The target was a SAM domain-containing protein from Erysiphaceae.

Target sequence: MPVSLSRALFDLGLDEHLAAFSGAGYSSWEKLTTITEQELAALNIRPGNRRKLQRAIARSLNWPDNRPLPSAAELDRFRRS

Starting minibinder sequence: NEAEENVVVAGGMTRRDRKELTSLIIAITLRTQLLGELIAELKRAIRRGSSRRRIRKVQRNIIIVTRKIAANTAELSVALPRVARKVGLGAA

This is the structural model for those sequences.
Amino acid sequence: MPVSLSRALFDLGLDEHLAAFSGAGYSSWEKLTTITEQELAALNIRPGNRRKLQRAIARSLNWPDNRPLPSAAELDRFRRS
Amino acid sequence: NEAEENVVVAGGMTRRDRKELTSLIIAITLRTQLLGELIAELKRAIRRGSSRRRIRKVQRNIIIVTRKIAANTAELSVALPRVARKVGLGAA
Repeated sequence: MPVSLSRALFDLGLDEHLAAFSGAGYSSWEKLTTITEQELAALNIRPGNRRKLQRAIARSLNWPDNRPLPSAAELDRFRRS
Repeated sequence: NEAEENVVVAGGMTRRDRKELTSLIIAITLRTQLLGELIAELKRAIRRGSSRRRIRKVQRNIIIVTRKIAANTAELSVALPRVARKVGLGAA
């Protein structure tokens, strides 16, 4: 059974942002994986929490741990390959 | 911006006030749903005879989420009278 967005964010220690993500249209983890740095900034998410989320997204998409964190565009390209 | 946040949108309530109340209500709702998921997980762990360590972890998470709900409820309890006074409803 897929883990809910609220559970995924809780496990990451990011559940304080659940309402902000849901209100912006990110109603599932799959949808949230497309979020951009600009959108995260617009939601007033602190840079440390942005990196934490981006790292979790990258891991969920099998981005190599030995590479720098990807942008949303880099992840999108990686996802298609 | 701050000027748009102070625009009155309903009988003396500012846009900032509405955003604050809405955010608190959404947070309470979503965390209550999460609490239900954790309680279901606890029931399953007990039924399956999961390790004591796993059961205590789920219990600890329930306490954490319960505390977050309580904090949001307390924040709402402060915000509601303040907004009510602005719109003339605090005289009770």

All structures and binding outcomes here were computed, not measured.

The first variant, R31L/E37D/E41N, was predicted to bind more weakly than the starting design, which remained the reference. In the original binder, R31 formed a salt bridge with target D15, E37 a hydrogen bond with target S4, and E41 a salt bridge with target R7. The variant could not be placed reliably on the target. Giving up these polar pairings together may have cost too much, though no single substitution could be blamed.

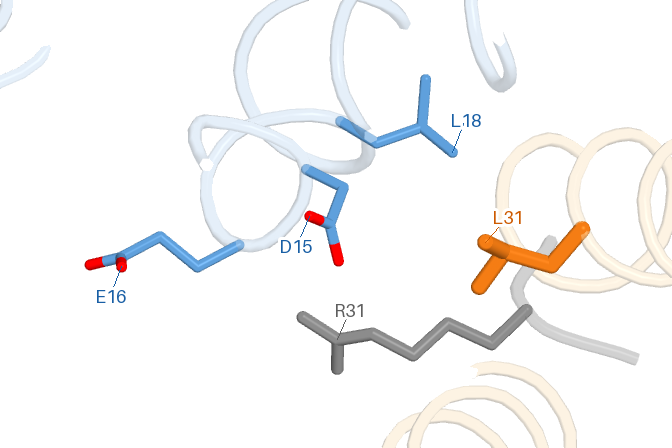
R31L near target D15, E16 and L18, with the old side chain in gray, the new one in orange and target residues in blue. Each close-up shows one of several predicted models, with close polar atoms joined by dashes; only those that persist from model to model count as bonds in the text.

T22I/I26T/R48K left computed binding about the same and was not kept. Binder I26 had rested against target A19, whereas the smaller, more polar threonine only grazed target S22. Binder positions 22 and 48 made no lasting contact before or after.

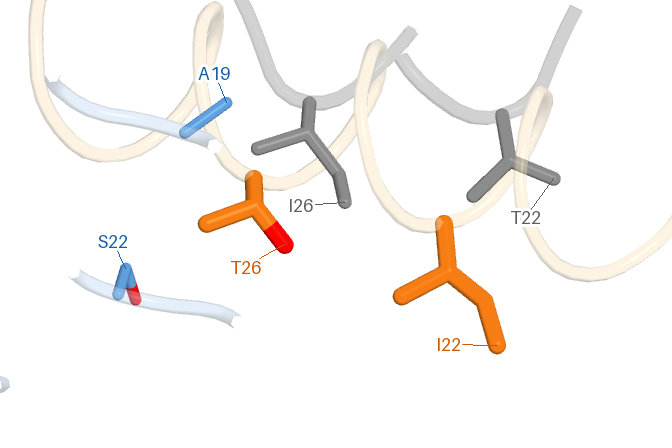
I26T and T22I, shown with target A19 and S22.

I64F also came out roughly level, so the reference stood. Both side chains lay against target F10. Elsewhere, the binder picked up contacts with target L5, L18 and S22, but lost E37's hydrogen bond to target S4 and K68's packing and salt bridge with target D15. The gains and losses may have cancelled.

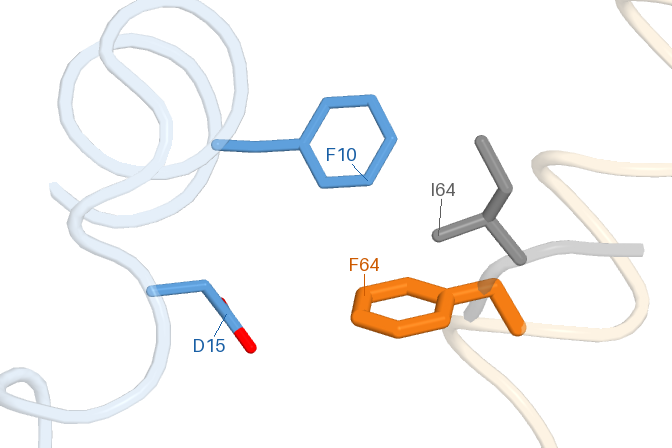
I64F beside target F10 and D15.

With S23F/R31L/T32S, computed binding went up sharply, and this variant became the reference. On the binder's second helix, S23 had scarcely reached target A19, but phenylalanine packed against it. L31 gave up the salt bridge to target D15, and position 32 still made no steady contact. Covering a small nonpolar residue with a broad ring is a plausible source of the gain, although the substitutions were not separated. The R31 salt bridge was evidently dispensable in this combination.

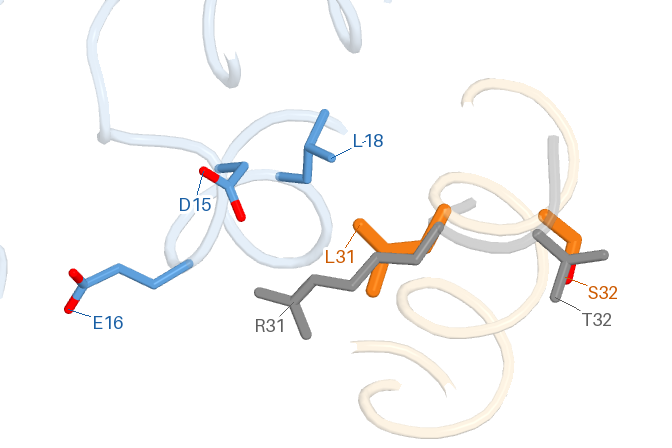
R31L and T32S, shown with target D15, E16 and L18.

Adding A27M gave a design predicted to bind more tightly, and it was carried forward. Alanine had only brushed target A19, while methionine reached across target E16, L18 and A19. Here the gain belonged to a single substitution, one helical turn from binder F23. The long, flexible side chain probably filled space that a methyl group had left open.

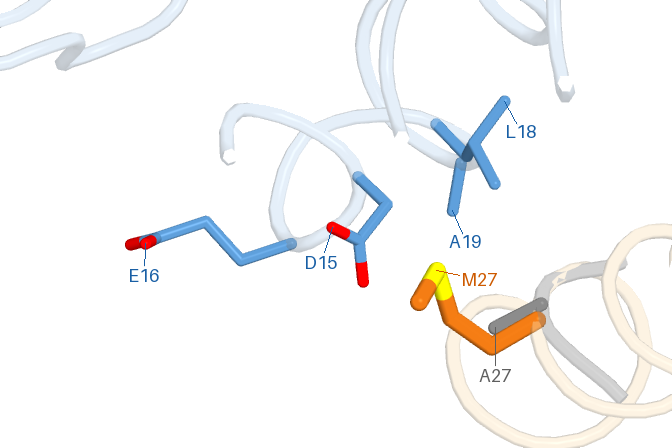
A27M among target D15, E16, L18 and A19.

E37L/E75K/A91L was superior by the score and became the new reference. Binder position 37 traded its hydrogen bond with target S4 for nonpolar contact with target V3. Binder L30 also gained contact with target M1, while L34 lost touch with target S6. Since positions 75 and 91 had no steady contact, better packing near the target's N terminus is the likeliest explanation, though E37L was not tested alone.

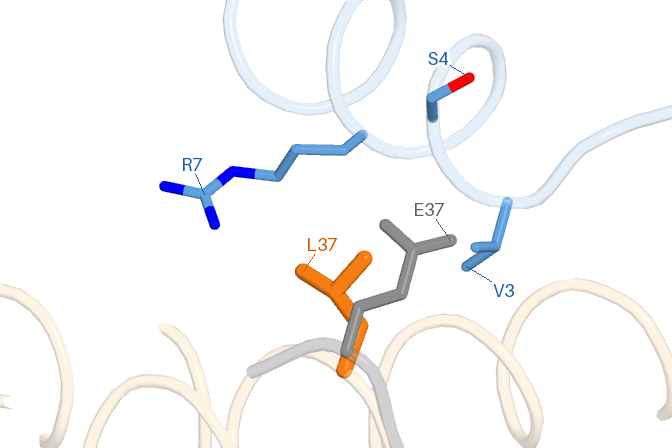
E37L near target V3, S4 and R7.

For I26L/Q33M/V65F, computed binding went down steeply. In the reference, I26 sat against target A19, Q33 skimmed target M1 and V3, and V65 met target F10. The variant had no dependable bound arrangement. A ring at position 65 might have crowded target F10, but the other substitutions could also have contributed.

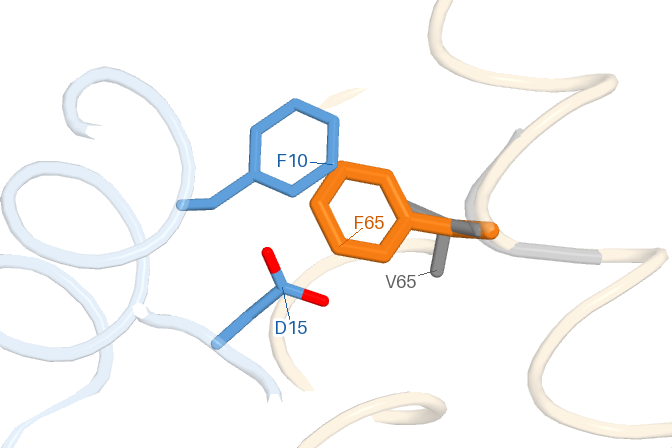
V65F with target F10 and D15, the variant overlaid on the reference pose.

E41D was predicted to bind more weakly and was set aside. Aspartate kept the salt bridge to target R7, but binder L38 no longer packed against that arginine. With one methylene fewer, the acid may have held the arginine in a less useful position. Preserving the charge did not preserve all the packing around it.

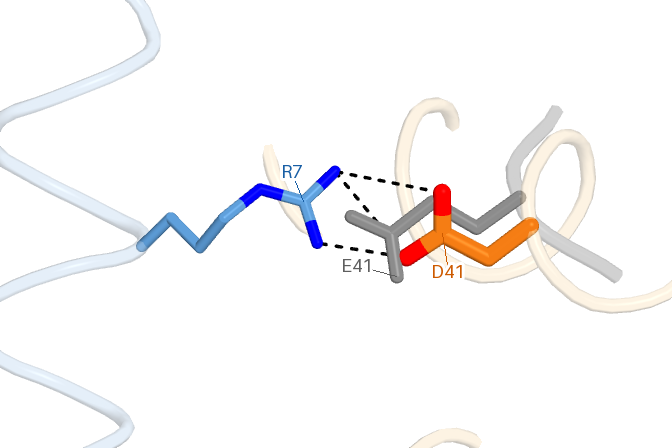
E41D opposite target R7.

N61Y proved far inferior by the score. On the binder's third helix, tyrosine contacted target F10 just as asparagine had. However, L30 and L37 lost their contacts with target M1 and V3, while L34 regained target S6. The larger ring may have shifted the binder enough to loosen packing elsewhere.

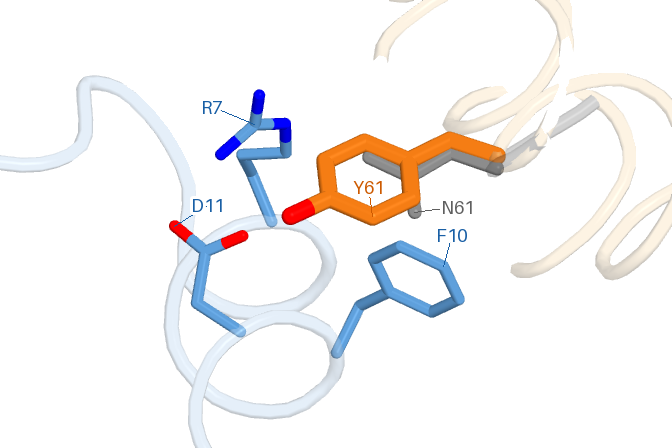
N61Y with target R7, F10 and D11.

F23M/E41D/K68H sent computed binding down a long way, and the binder adopted a different pose. Position 23 left target A19 and only grazed target S22 and G25. D41 lay against target F10 and H68 against target A19, in place of the salt bridges to target R7 and D15. Those charge pairs and the F23 ring may together have helped set the original orientation.

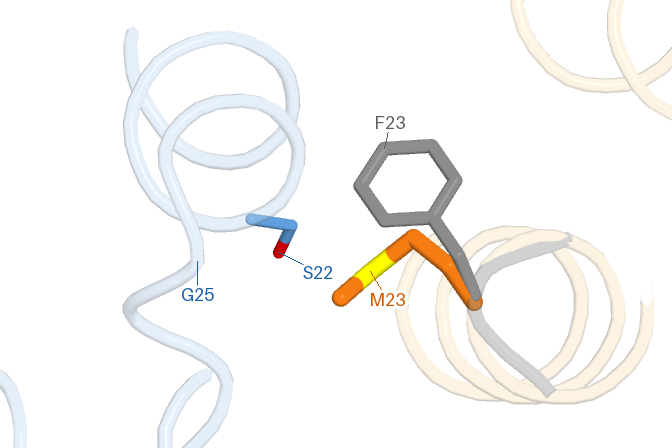
F23M with target S22 and G25, the reference binder overlaid on the variant's pose.

F23S/L34A/T66S was predicted to bind much more weakly, and no convincing complex emerged. It removed the ring that covered target A19 and cut back the leucine that lay against target R7 and F10, while binder T66 had made no steady contact. The loss of nonpolar bulk at both interface sites probably mattered most.

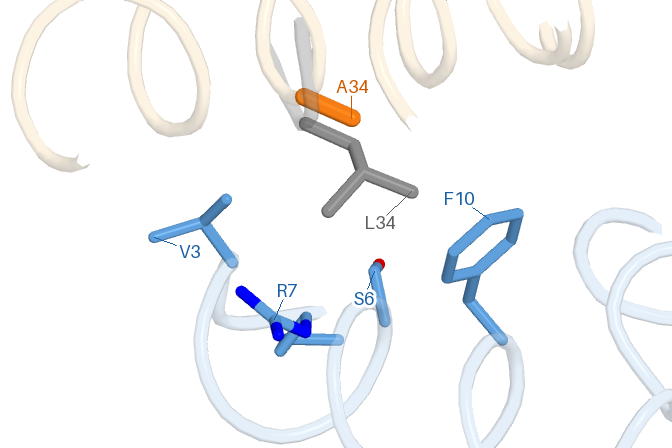
L34A with target V3, S6, R7 and F10, the variant superimposed on the reference pose.

With L31Y alone, computed binding went down sharply. Leucine had made only slight contact with target L18, whereas tyrosine packed against target D15 and hydrogen-bonded to it. Yet binder K68 lost its packing on that aspartate, and L30 and L37 lost target M1 and V3, although L34 regained target S6. An attractive local hydrogen bond apparently came at the expense of the wider fit.

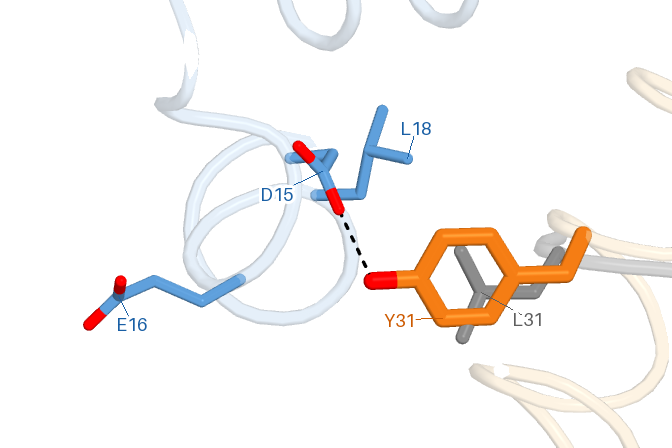
L31Y beside target D15, E16 and L18.

E41N was far inferior to the reference by the score. Replacing glutamate with a shorter, neutral amide removed the charged partner of target R7, and the binder could no longer be placed with confidence. Set beside the milder loss from E41D, this suggested that position 41 needed a negative charge and also benefited from glutamate's reach.

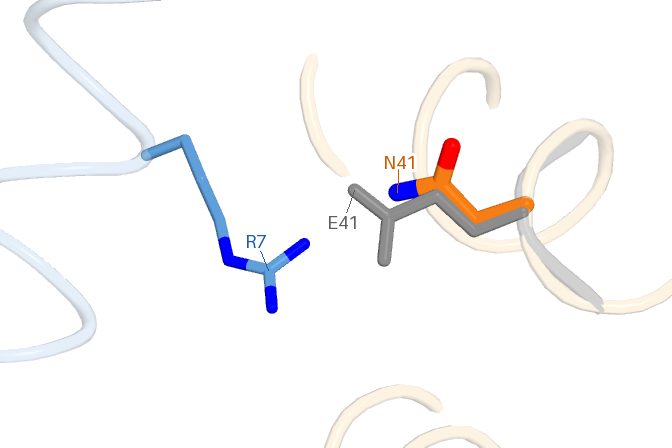
E41N and target R7, the variant overlaid on the reference pose.

Much weaker binding was predicted for M27N/L34F/V65H. Binder M27 had spanned target E16, L18 and A19, L34 had met target R7 and F10, and V65 had also touched that ring. The variant gave no trustworthy pose to inspect. A short polar residue at 27 and bulkier neighbours for target F10 could each have spoiled the fit.

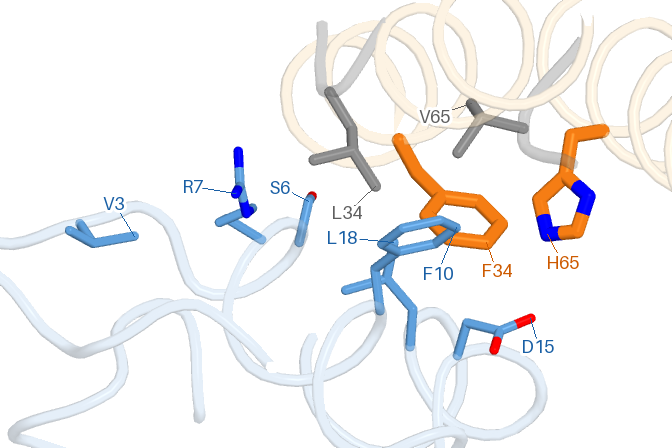
L34F and V65H with target V3, S6, R7, F10, D15 and L18.

Computed binding also went down heavily with I26N/M27K/L34D, leaving the binder's placement uncertain. The original side chains had covered a stretch of the target that included F10, L18 and A19. Their polar and charged replacements would be costly to take out of water and bury there, which probably explains the loss.

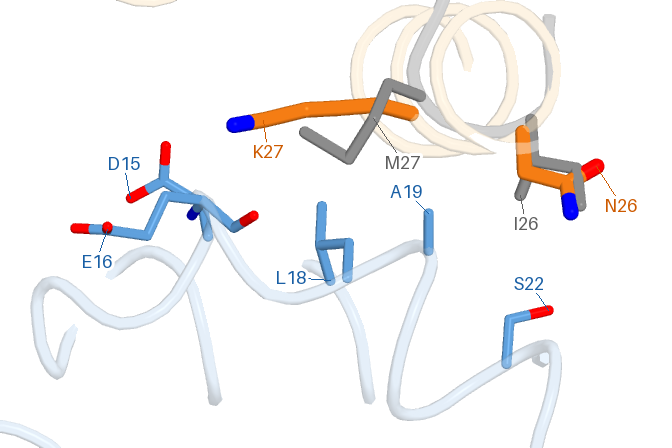
M27K and I26N with target D15, E16, L18, A19 and S22, the variant superimposed on the reference pose.

F23R/M27H/L38W was greatly inferior by the score and yielded no reliable complex. It put more polar residues where F23 and M27 had covered target A19, and a large ring where L38 had met target R7. Either poorer nonpolar coverage or crowding could have been responsible.

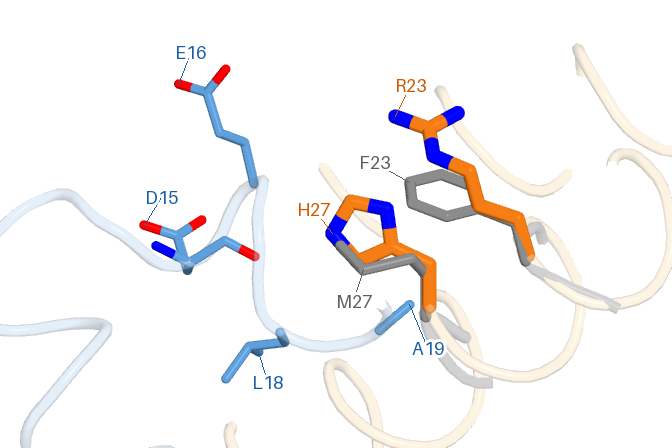
M27H and F23R with target D15, E16, L18 and A19, the variant overlaid on the reference pose.

L31W/E41D/N61M was predicted to bind far more weakly, again without a well-defined pose. In the reference, L31 brushed target L18, E41 paired with target R7, and N61 touched target F10. E41D had already been unfavorable alone, and larger residues at 31 and 61 may have added to the damage, in line with the tyrosine variants at those sites.

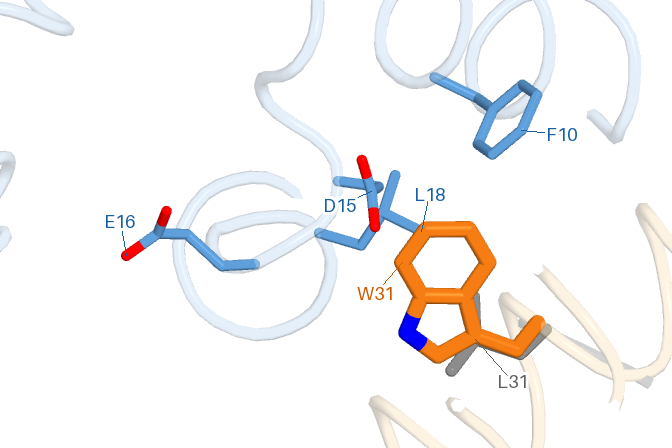
L31W with target F10, D15, E16 and L18, the variant placed on the reference pose.

L30Q/Q33N/L38Y brought computed binding down by a wide margin. Q30 kept contact with target L18 but not target M1, and N33 made no steady contact. Y38 left target R7 to pack against target F10 and hydrogen-bond to target D11. Binder L34 and K68 gained contacts with target S6 and F10, but M27 lost target E16 and L37 lost target V3. The new interactions seemingly could not repay the lost packing.

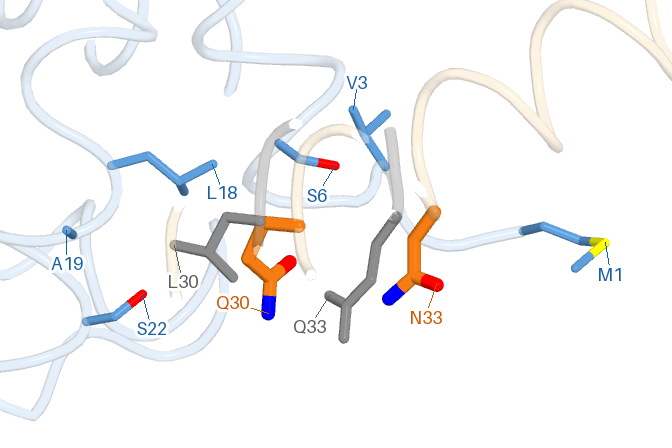
L30Q and Q33N with target M1, V3, S6, L18, A19 and S22.

V65M was inferior by the score and was not adopted. Methionine still touched target F10, but binder L34 and I64 no longer did. L38 also lost target R7, while L34 regained target S6. The longer side chain may have reached the ring at its neighbours' expense, where compact valine had left room for them.

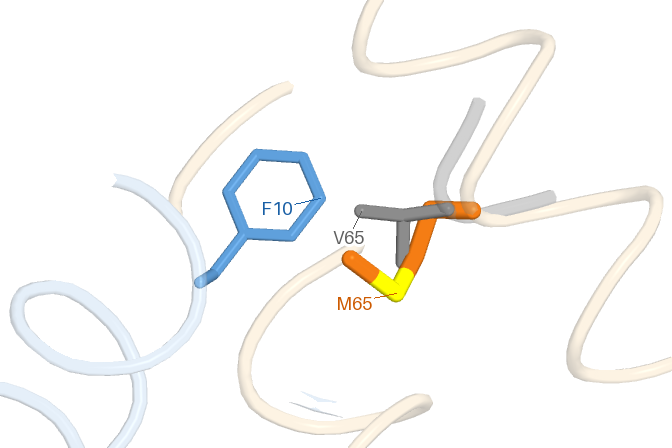
V65M next to target F10.

The best design overall carried S23F/A27M/R31L/T32S/E37L/E75K/A91L. It had a confidently modelled interface and was predicted to bind far more tightly than the starting design.

Final sequence: NEAEENVVVAGGMTRRDRKELTFLIIMITLLSQLLGLLIAELKRAIRRGSSRRRIRKVQRNIIIVTRKIAANTAKLSVALPRVARKVGLGLA

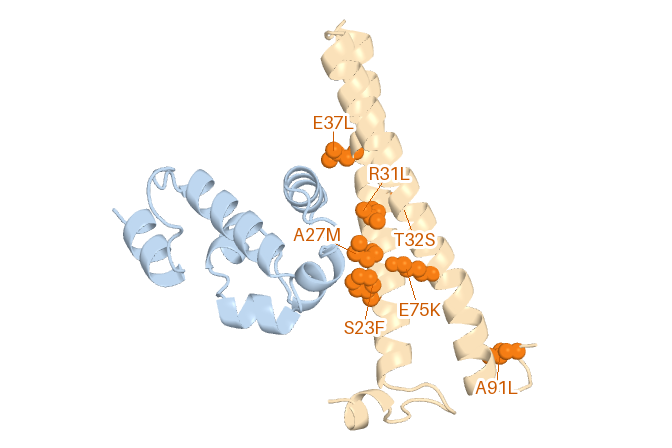
The whole final complex, with the target in pale blue, the binder in pale orange and side chains that differ from the start as orange spheres.

For this target, the predictions favor a nonpolar stripe along the binder's second helix. F23 and I26 covered target A19, M27 spanned target E16, L18 and A19, and L30 met target M1 and L18. Further along, L34 lay against target R7 and F10, L37 against target V3, and L38 against target R7. The long side chain at 27 has the most direct support, since F23 and L37 arrived with other substitutions. On the third helix, modestly sized N61, I64 and V65 shared target F10. Salt bridges completed the interface: E41 with target R7, where both charge and length appeared to matter, and K68 with target D15, which was never tested alone.

The predictions argue against shortening or neutralizing E41, against tyrosine at 31 or 61, and against larger residues at 65, although position 64 tolerated phenylalanine. Combinations that made the stripe more polar or less bulky generally fared badly, with the one containing I26T an exception. A new hydrogen bond did not rescue variants that lost packing on target M1 and V3, so the favored additions are those that extend nonpolar contact while leaving the surrounding fit intact.